# Reviewing a nanobody against an Asp23/Gls24 family protein

The starting design is a 120-residue nanobody set against an Asp23/Gls24 family envelope stress response protein from a Tissierellia bacterium. All structures and binding effects here are computed rather than measured, and may be mistaken.

Target sequence: MSIELNNKYGSIVISPEIIAEVAMKATTQCYGVIGLTAKPAKSFAGLLKPIKGVGVIDSPDGITLDLYVIIQYGVNMVAVAENIMDSVRFQIEHQLSLPVRDVNVHIEQVRVSQ

Starting nanobody: EVQLVESGGGLVQAGGSLRLSCAASGFLNEDSATTWYRQAPGKEREWVAAIWYNGLSRYADSVKGRFTISRDNSKNTVYLQMNSLKPEDTAVYYCNVRQRVGRHTAAEYWGQGTQVTVSS

Co-folded model of the target and the binder:
């Protein structure tokens, strides 16, 4: 299932796999993030399937991203989540020009190290 | 605070056209998105078309090719041009604006709606 954006020249079609990959890379590059879990997103009747811990939900005012993360033990988890939200939104908007409605971070596991 | 006023609804024969307007009073920033929704009696509200400040737009499959959304930033107004209207397009059409107003905060505004009736 693809996301279609239109401009005066025609349409831009972006696959949810690309969106999820950009979001995944931005997330894993944040300090304190060990990785993403493979749990599927379930929050809405979205048009898109989860990809390795990234749920992509299409909405008319932008996409919603659900990130299911594994955090390093001993970090400030809320601060890490906020940094993930900022980084993911920036990379999606900067690389894809795709409006982002919400970025939701679900802290699923805490690990000592990996 | 932003207030939205819809206009341009009315009664039209099938195959006809109408142009809806959504005029915003107040400040809309570069993170704003304007979405038209519609709701027929006994049905759930559904989105129809959306346009972002940067000019990118999206359409529901049911209206693609027939409806065109556009914006005029100088008048702070978004238009929905509805062509080839069908009886199933009969609904109250609502304008919605959502914009980011903080790091993780968005504000949302709704108009009161305008009736569109398409007769066969």
């Amino acid at each position: 299932m693809s996301i279609e954006l239109n401009n005066k020249y025609g349409s831009i079609v972006i696959s949810p796999e690309i969106i999820a990959e950009v979001a995944m890379k931005a997330t894993t590059q944040c300090y304190g993030v060990i990785g993403l879990t493979a749990k599927p997103a379930k929050s809405f009747a979205g048009l898109l399937k989860p990809i390795k811990g990234v749920g992509v939900i299409d909405s008319p005012d932008g996409i919603t991203l659900d990130l299911y993360v594994i955090i390093q033990y001993g970090v400030n988890m809320v601060a890490v989540a906020e940094n993930i939200m900022d980084s993911v939104r920036f990379q999606i908007e900067h690389q894809l020009s795709l409006p982002v409605r919400d970025v939701n971070v679900h802290i699923e596991q805490v690990r000592v190290s990996q | 605070e932003v207030q939205l006023v819809e206009s341009g609804g009315g009664l039209v024969q099938a195959g006809g056209s109408l142009r809806l307007s959504c005029a915003a009073s107040g400040f809309l920033n570069e993170d704003s998105a304007t979405t038209w929704y519609r709701q027929a009696p006994g049905k759930e509200r559904e989105w129809v078309a959306a346009i972002w400040y940067n000019g990118l737009s999206r359409y529901a499959d049911s209206v693609k090719g027939r409806f065109t959304i556009s914006r005029d930033n100088s008048k702070n107004t978004v238009y929905l041009q509805m062509n080839s209207l069908k009886p199933e397009d009969t609904a109250v059409y609502y304008c919605n604006v959502r914009q980011r107003v903080g790091r993780h905060t968005a504000a949302e505004y709704w108009g009161q709606g305008t009736q569109v009736t398409v007769s066969s």

Numbering runs sequentially along each chain, without an antibody scheme. The nanobody's CDR2 lies along the target's strand residues L5 and N6, while its A33, T35, W47, A50 and W52 gather around the target's P60–D61 loop. CDR3 reaches the target's R101 and D102 and a helix bearing M85, D86 and R89.

Every change is in the nanobody. Each mutant is built on and compared with the template, the best design so far.

## R58G, Y59D and H104Q

In CDR2, R58 forms a salt bridge with target D58, rests on L5 and hydrogen-bonds to the backbone of E4 and S59. Y59 touches target N6, and H104 in CDR3 touches target M85.

This mutant is predicted to bind far worse and has no reliable pose. Glycine removes a well-connected side chain, a plausible cause, though three changes share the blame.

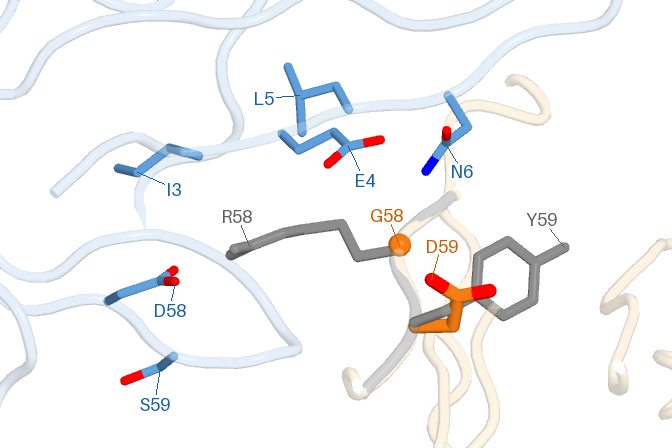
R58G and Y59D are overlaid on the template pose near target E4, L5, N6 and D58, with old side chains gray, new ones orange and target residues blue. Each close-up shows one of several predicted models, with close polar atoms joined by dashes; a bond that most other predictions lack is treated as absent in the text.

## L56V and S57E

L56 sits against target L5, and S57 bonds to target N6 through its backbone.

Predicted binding is about the same, so the template stays. V56 still reaches L5, and E57 keeps the bonds, probably because they need no particular side chain. The nanobody's W52 gains a hydrogen bond to the backbone of target P60, while its Y59 leaves N6.

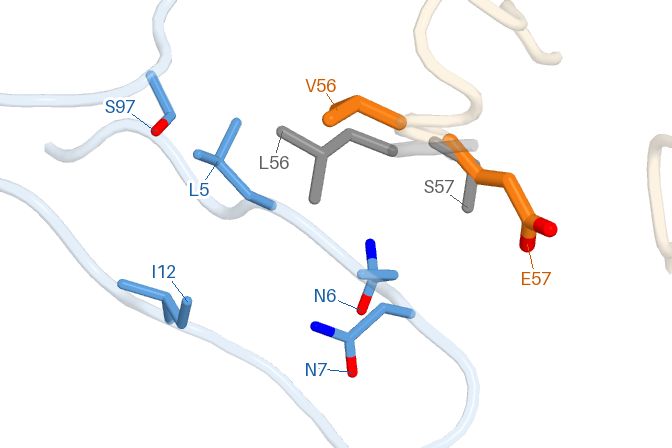
L56V and S57E are shown with target L5, N6 and N7.

## A50Y and R100G

A50 in CDR2 touches target P60. R100 in CDR3 lies against target R89 despite their like charges.

The pair is predicted to bind worse, with no dependable placement. Tyrosine may crowd P60, or glycine may loosen CDR3 and give up a useful contact.

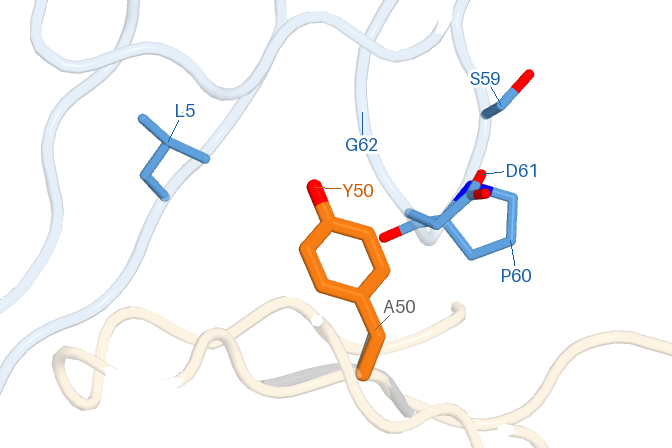
A50Y is overlaid on the template pose beside target P60 and D61.

## L56I and R58Y

Both original residues touch target L5, and R58 also pairs with target D58.

Predicted binding is far worse, and the pose is uncertain. Tyrosine cannot form the salt bridge, though isoleucine's different shape could also contribute.

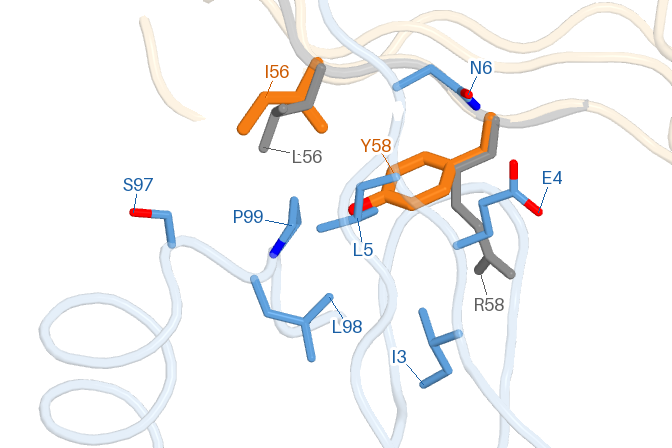
L56I and R58Y are overlaid on the template pose near target E4, L5 and P99.

## L56W and R103H

L56 contacts target L5, while R103 in CDR3 makes a salt bridge with D86 on the target helix.

The mutant is predicted to bind about as well as the template and is not kept. W56 spreads over target L5, N6, N7 and I12, and H103 hydrogen-bonds to D86. Broader packing might offset the lost charge pair, or neither change may matter much.

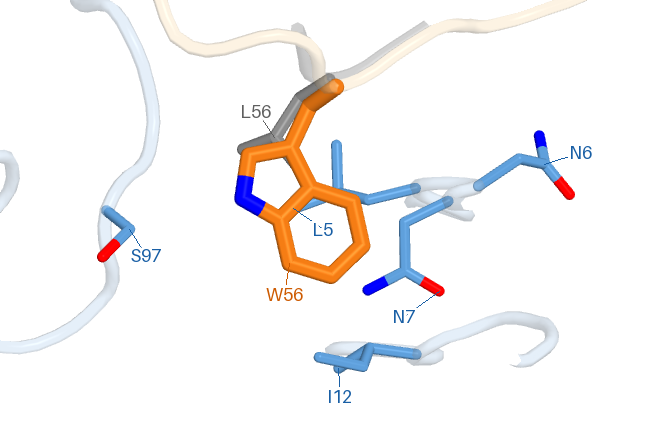
L56W is shown with target L5, N6, N7 and I12.

## R98Q

R98 in CDR3 forms a salt bridge with target D102 and lies against the like-charged target R101.

This change alone is predicted to bind far worse, leaving no trustworthy pose. The salt bridge and arginine's long contact surface probably outweigh any repulsion from R101.

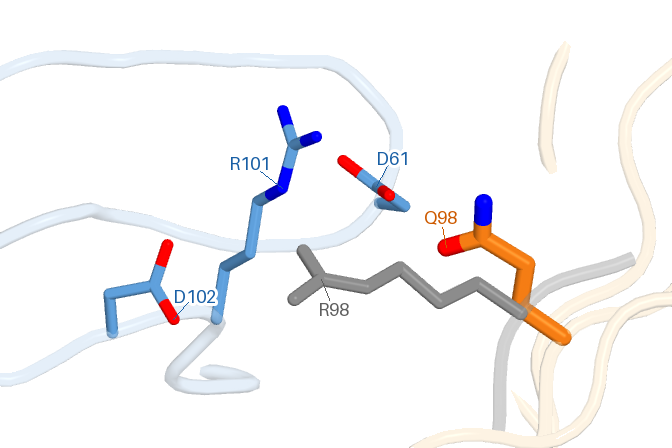
R98Q is shown with target D61, R101 and D102.

## S57D, R58P and R100Q

S57 bonds to target N6, R58 bridges to target D58, and R100 touches target R89.

The prediction is for far worse binding, without a settled pose. Proline removes a positive charge and constrains the backbone beside the bonds to N6, making it a likely but unisolated cause.

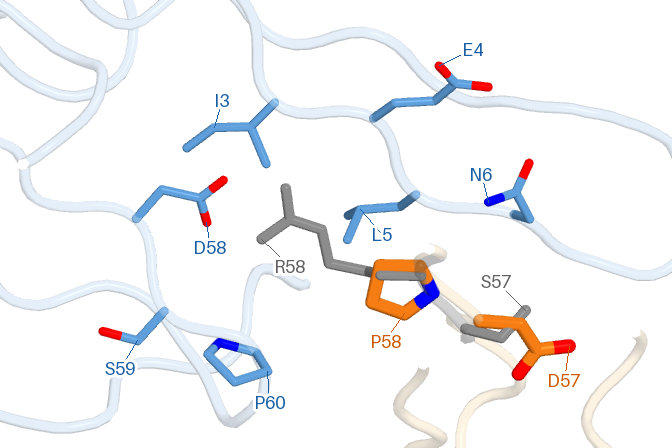
S57D and R58P are overlaid on the template pose near target L5, N6 and D58.

## N29T, A33V and S57D

In CDR1, N29 has no steady target contact and A33 touches target D61. S57 makes the backbone bonds to target N6.

Together they are predicted to bind better, and the mutant becomes the template. V33 reaches target P99 as well as D61, D57 keeps the backbone bonds, and T29 still has no steady partner. The nanobody's W52 adds target S97 and L98, although its E108 approaches the like-charged D61. Fuller packing may explain the gain, but no single change can claim it.

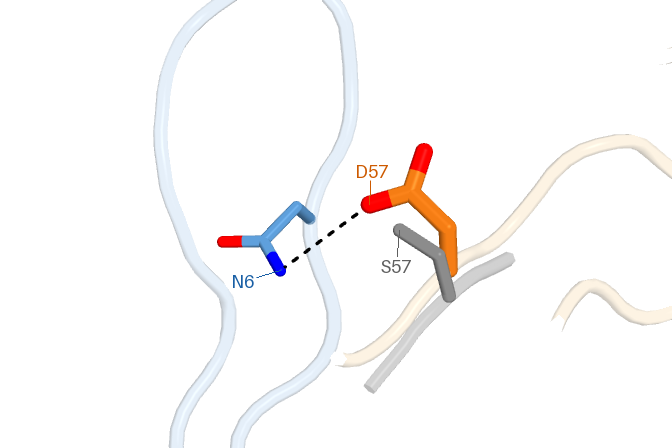
S57D is shown beside target N6.

## R58K

R58 now touches target L5, pairs with D58 and bonds to the backbone of S59.

Lysine is predicted to bind better and is carried forward. It preserves all three interactions and adds target P60, suggesting that a slimmer positive side chain fits more comfortably. Nearby, the nanobody's W52 gains target L5 and D61 but loses S97 and L98, and contact with target P99 passes from V33 to L56.

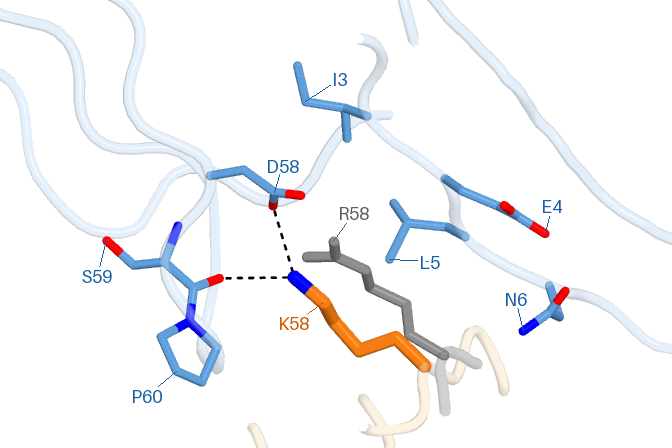
R58K is shown with target L5, D58, S59 and P60.

## L56R and R100Y

L56 now spans target L5 and P99, and R100 remains against target R89.

The mutant is predicted to bind far worse and cannot be placed reliably. A charge may suit that nonpolar patch poorly, but the effect of Y100 is inseparable from it.

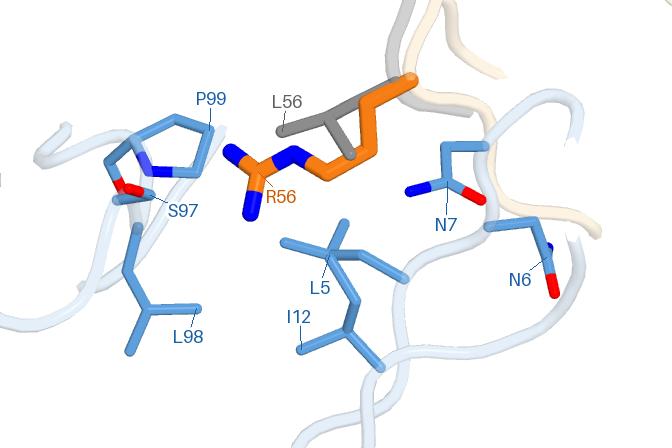
L56R is overlaid on the template pose near target L5 and P99.

## A50F and R100P

A50 only grazes target P60, while R100 contacts target R89.

Far worse binding is predicted, with no clear pose. As with tyrosine, a ring at position 50 may be too large. Both such mutants also replace R100, however, and proline could distort CDR3.

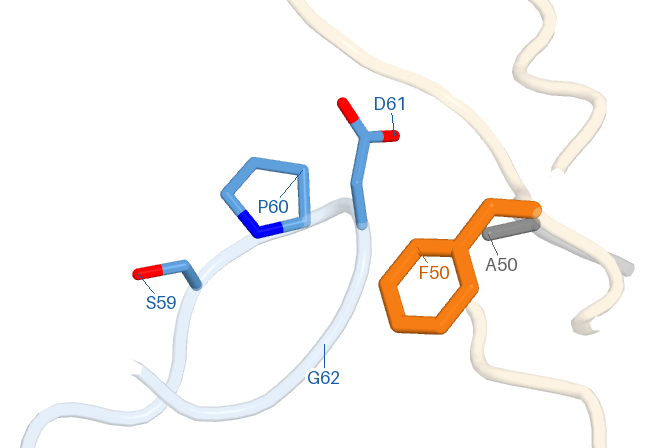
A50F is shown beside target P60 and D61.

## D57G

In this template, D57 bonds to target N6 through both backbone and side chain.

Glycine is predicted to bind worse. The backbone bonds survive, but the side-chain bond goes, and the nanobody's W52 and L56 lose target D61 and P99 respectively, despite gains elsewhere. The missing bond and added flexibility are plausible causes.

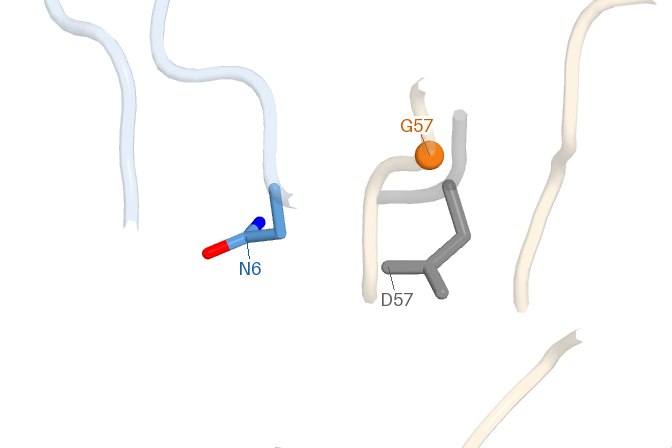
D57G is shown beside target N6.

## L56V

L56 lies across target L5 and P99.

On its own, valine is predicted to bind far worse, with an unresolved pose. It was tolerated alongside S57E in the starting design, where L56 contacted only L5. Leucine's reach may matter more now that it also meets P99.

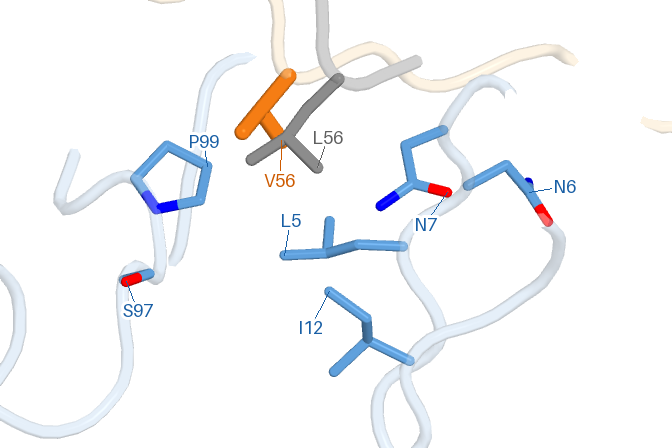
L56V is shown with target L5, N6 and P99.

## K58Y and Y59S

K58 pairs with target D58 and contacts L5, S59 and P60. Y59 just brushes target N6.

This pair is predicted to bind far worse, and no reliable pose emerges. Since Y59 makes so little contact, losing the lysine is the likelier cause.

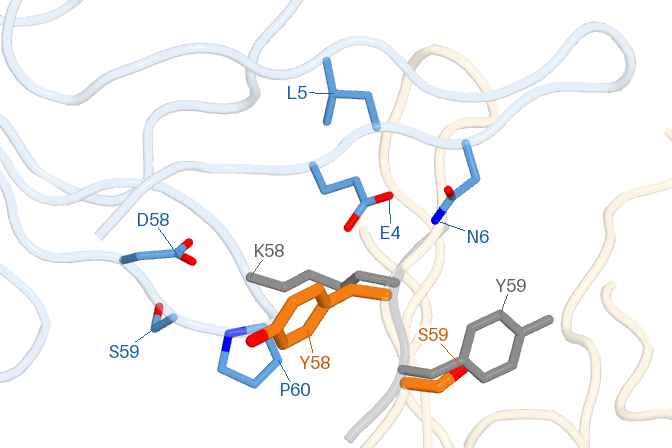
K58Y and Y59S are shown with target L5, N6, D58 and P60.

## L56I and H104R

L56 touches target L5 and P99, and H104 rests on target E82 and M85.

Predicted binding is far worse, and the nanobody shifts. I56 retains only L5, R104 finds no steady partner, and D57 loses its backbone bonds to target N6. New contacts from the nanobody's V33 and W52 apparently cannot compensate. Either change could drive the shift.

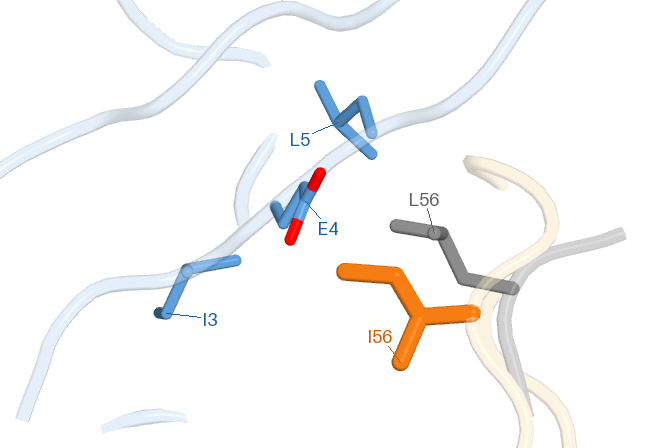
L56I is shown near target I3, E4 and L5, with the old binder overlaid on the new pose.

## T35V and Y53R

T35 in CDR1 makes marginal contact with target D61. Y53 in CDR2 has no steady target contact.

The mutant is predicted to bind better and becomes the template. V35 meets both P60 and D61 of the target, while R53 has no steady partner either. Trading a hydroxyl for a methyl plausibly suits the proline ring, though an indirect effect of R53 remains possible.

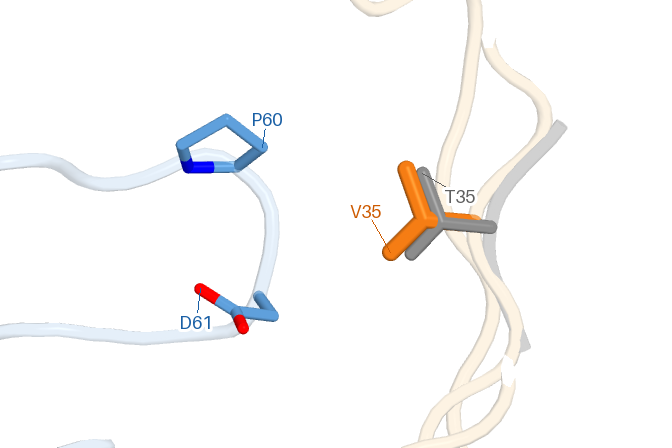
T35V is shown with target P60 and D61.

## K58Y, R98I and R103K

K58 pairs with target D58, and R98 with target D102. R103 now bridges to target E82 and D86 and hydrogen-bonds to N83.

The combination is predicted to bind far worse and lacks a credible pose. Two salt bridges become impossible, which fits earlier losses at positions 58 and 98. The effect of K103 cannot be separated.

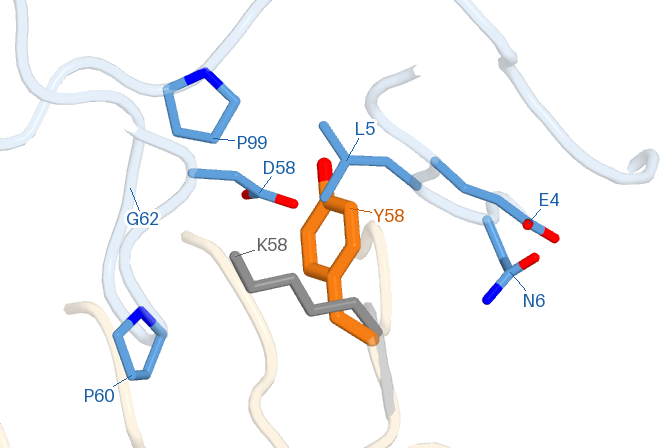
K58Y is overlaid on the template pose near target L5, D58 and P60.

## The resulting design

The best design carries N29T, A33V, T35V, Y53R, S57D and R58K. It is predicted to bind far better than the start, and its interface is modelled with confidence.

Final nanobody: EVQLVESGGGLVQAGGSLRLSCAASGFLTEDSVTVWYRQAPGKEREWVAAIWRNGLDKYADSVKGRFTISRDNSKNTVYLQMNSLKPEDTAVYYCNVRQRVGRHTAAEYWGQGTQVTVSS

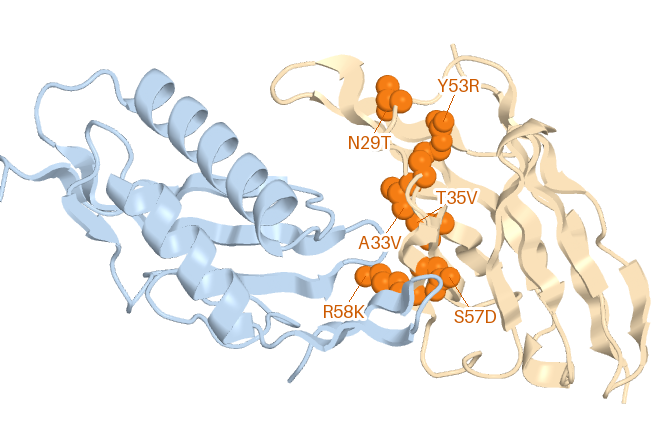
The final complex shows the target in pale blue, the binder in pale orange and side chains that differ from the start as orange spheres.

## What this target wants

The predictions favor positive side chains facing the target's acids: lysine over arginine at binder position 58 for target D58, and arginine at 98 for target D102. Every mutant without the charge at either position fares far worse. Binder R103 engages target E82 and D86, although histidine was tolerated earlier alongside L56W.

Around target L5, P60, D61 and P99, they favor close nonpolar packing from binder W47, W52 and L56, with valines at 33 and 35, each gained alongside other changes. Binder position 57 should keep its backbone bonds to target N6, with aspartate preferred to glycine.

Valine at 56 is best avoided in the final setting. Aromatic rings at 50 and replacements of R100 or H104 also look risky, though these appear only in combinations. A like charge nearby is not enough reason to remove an arginine.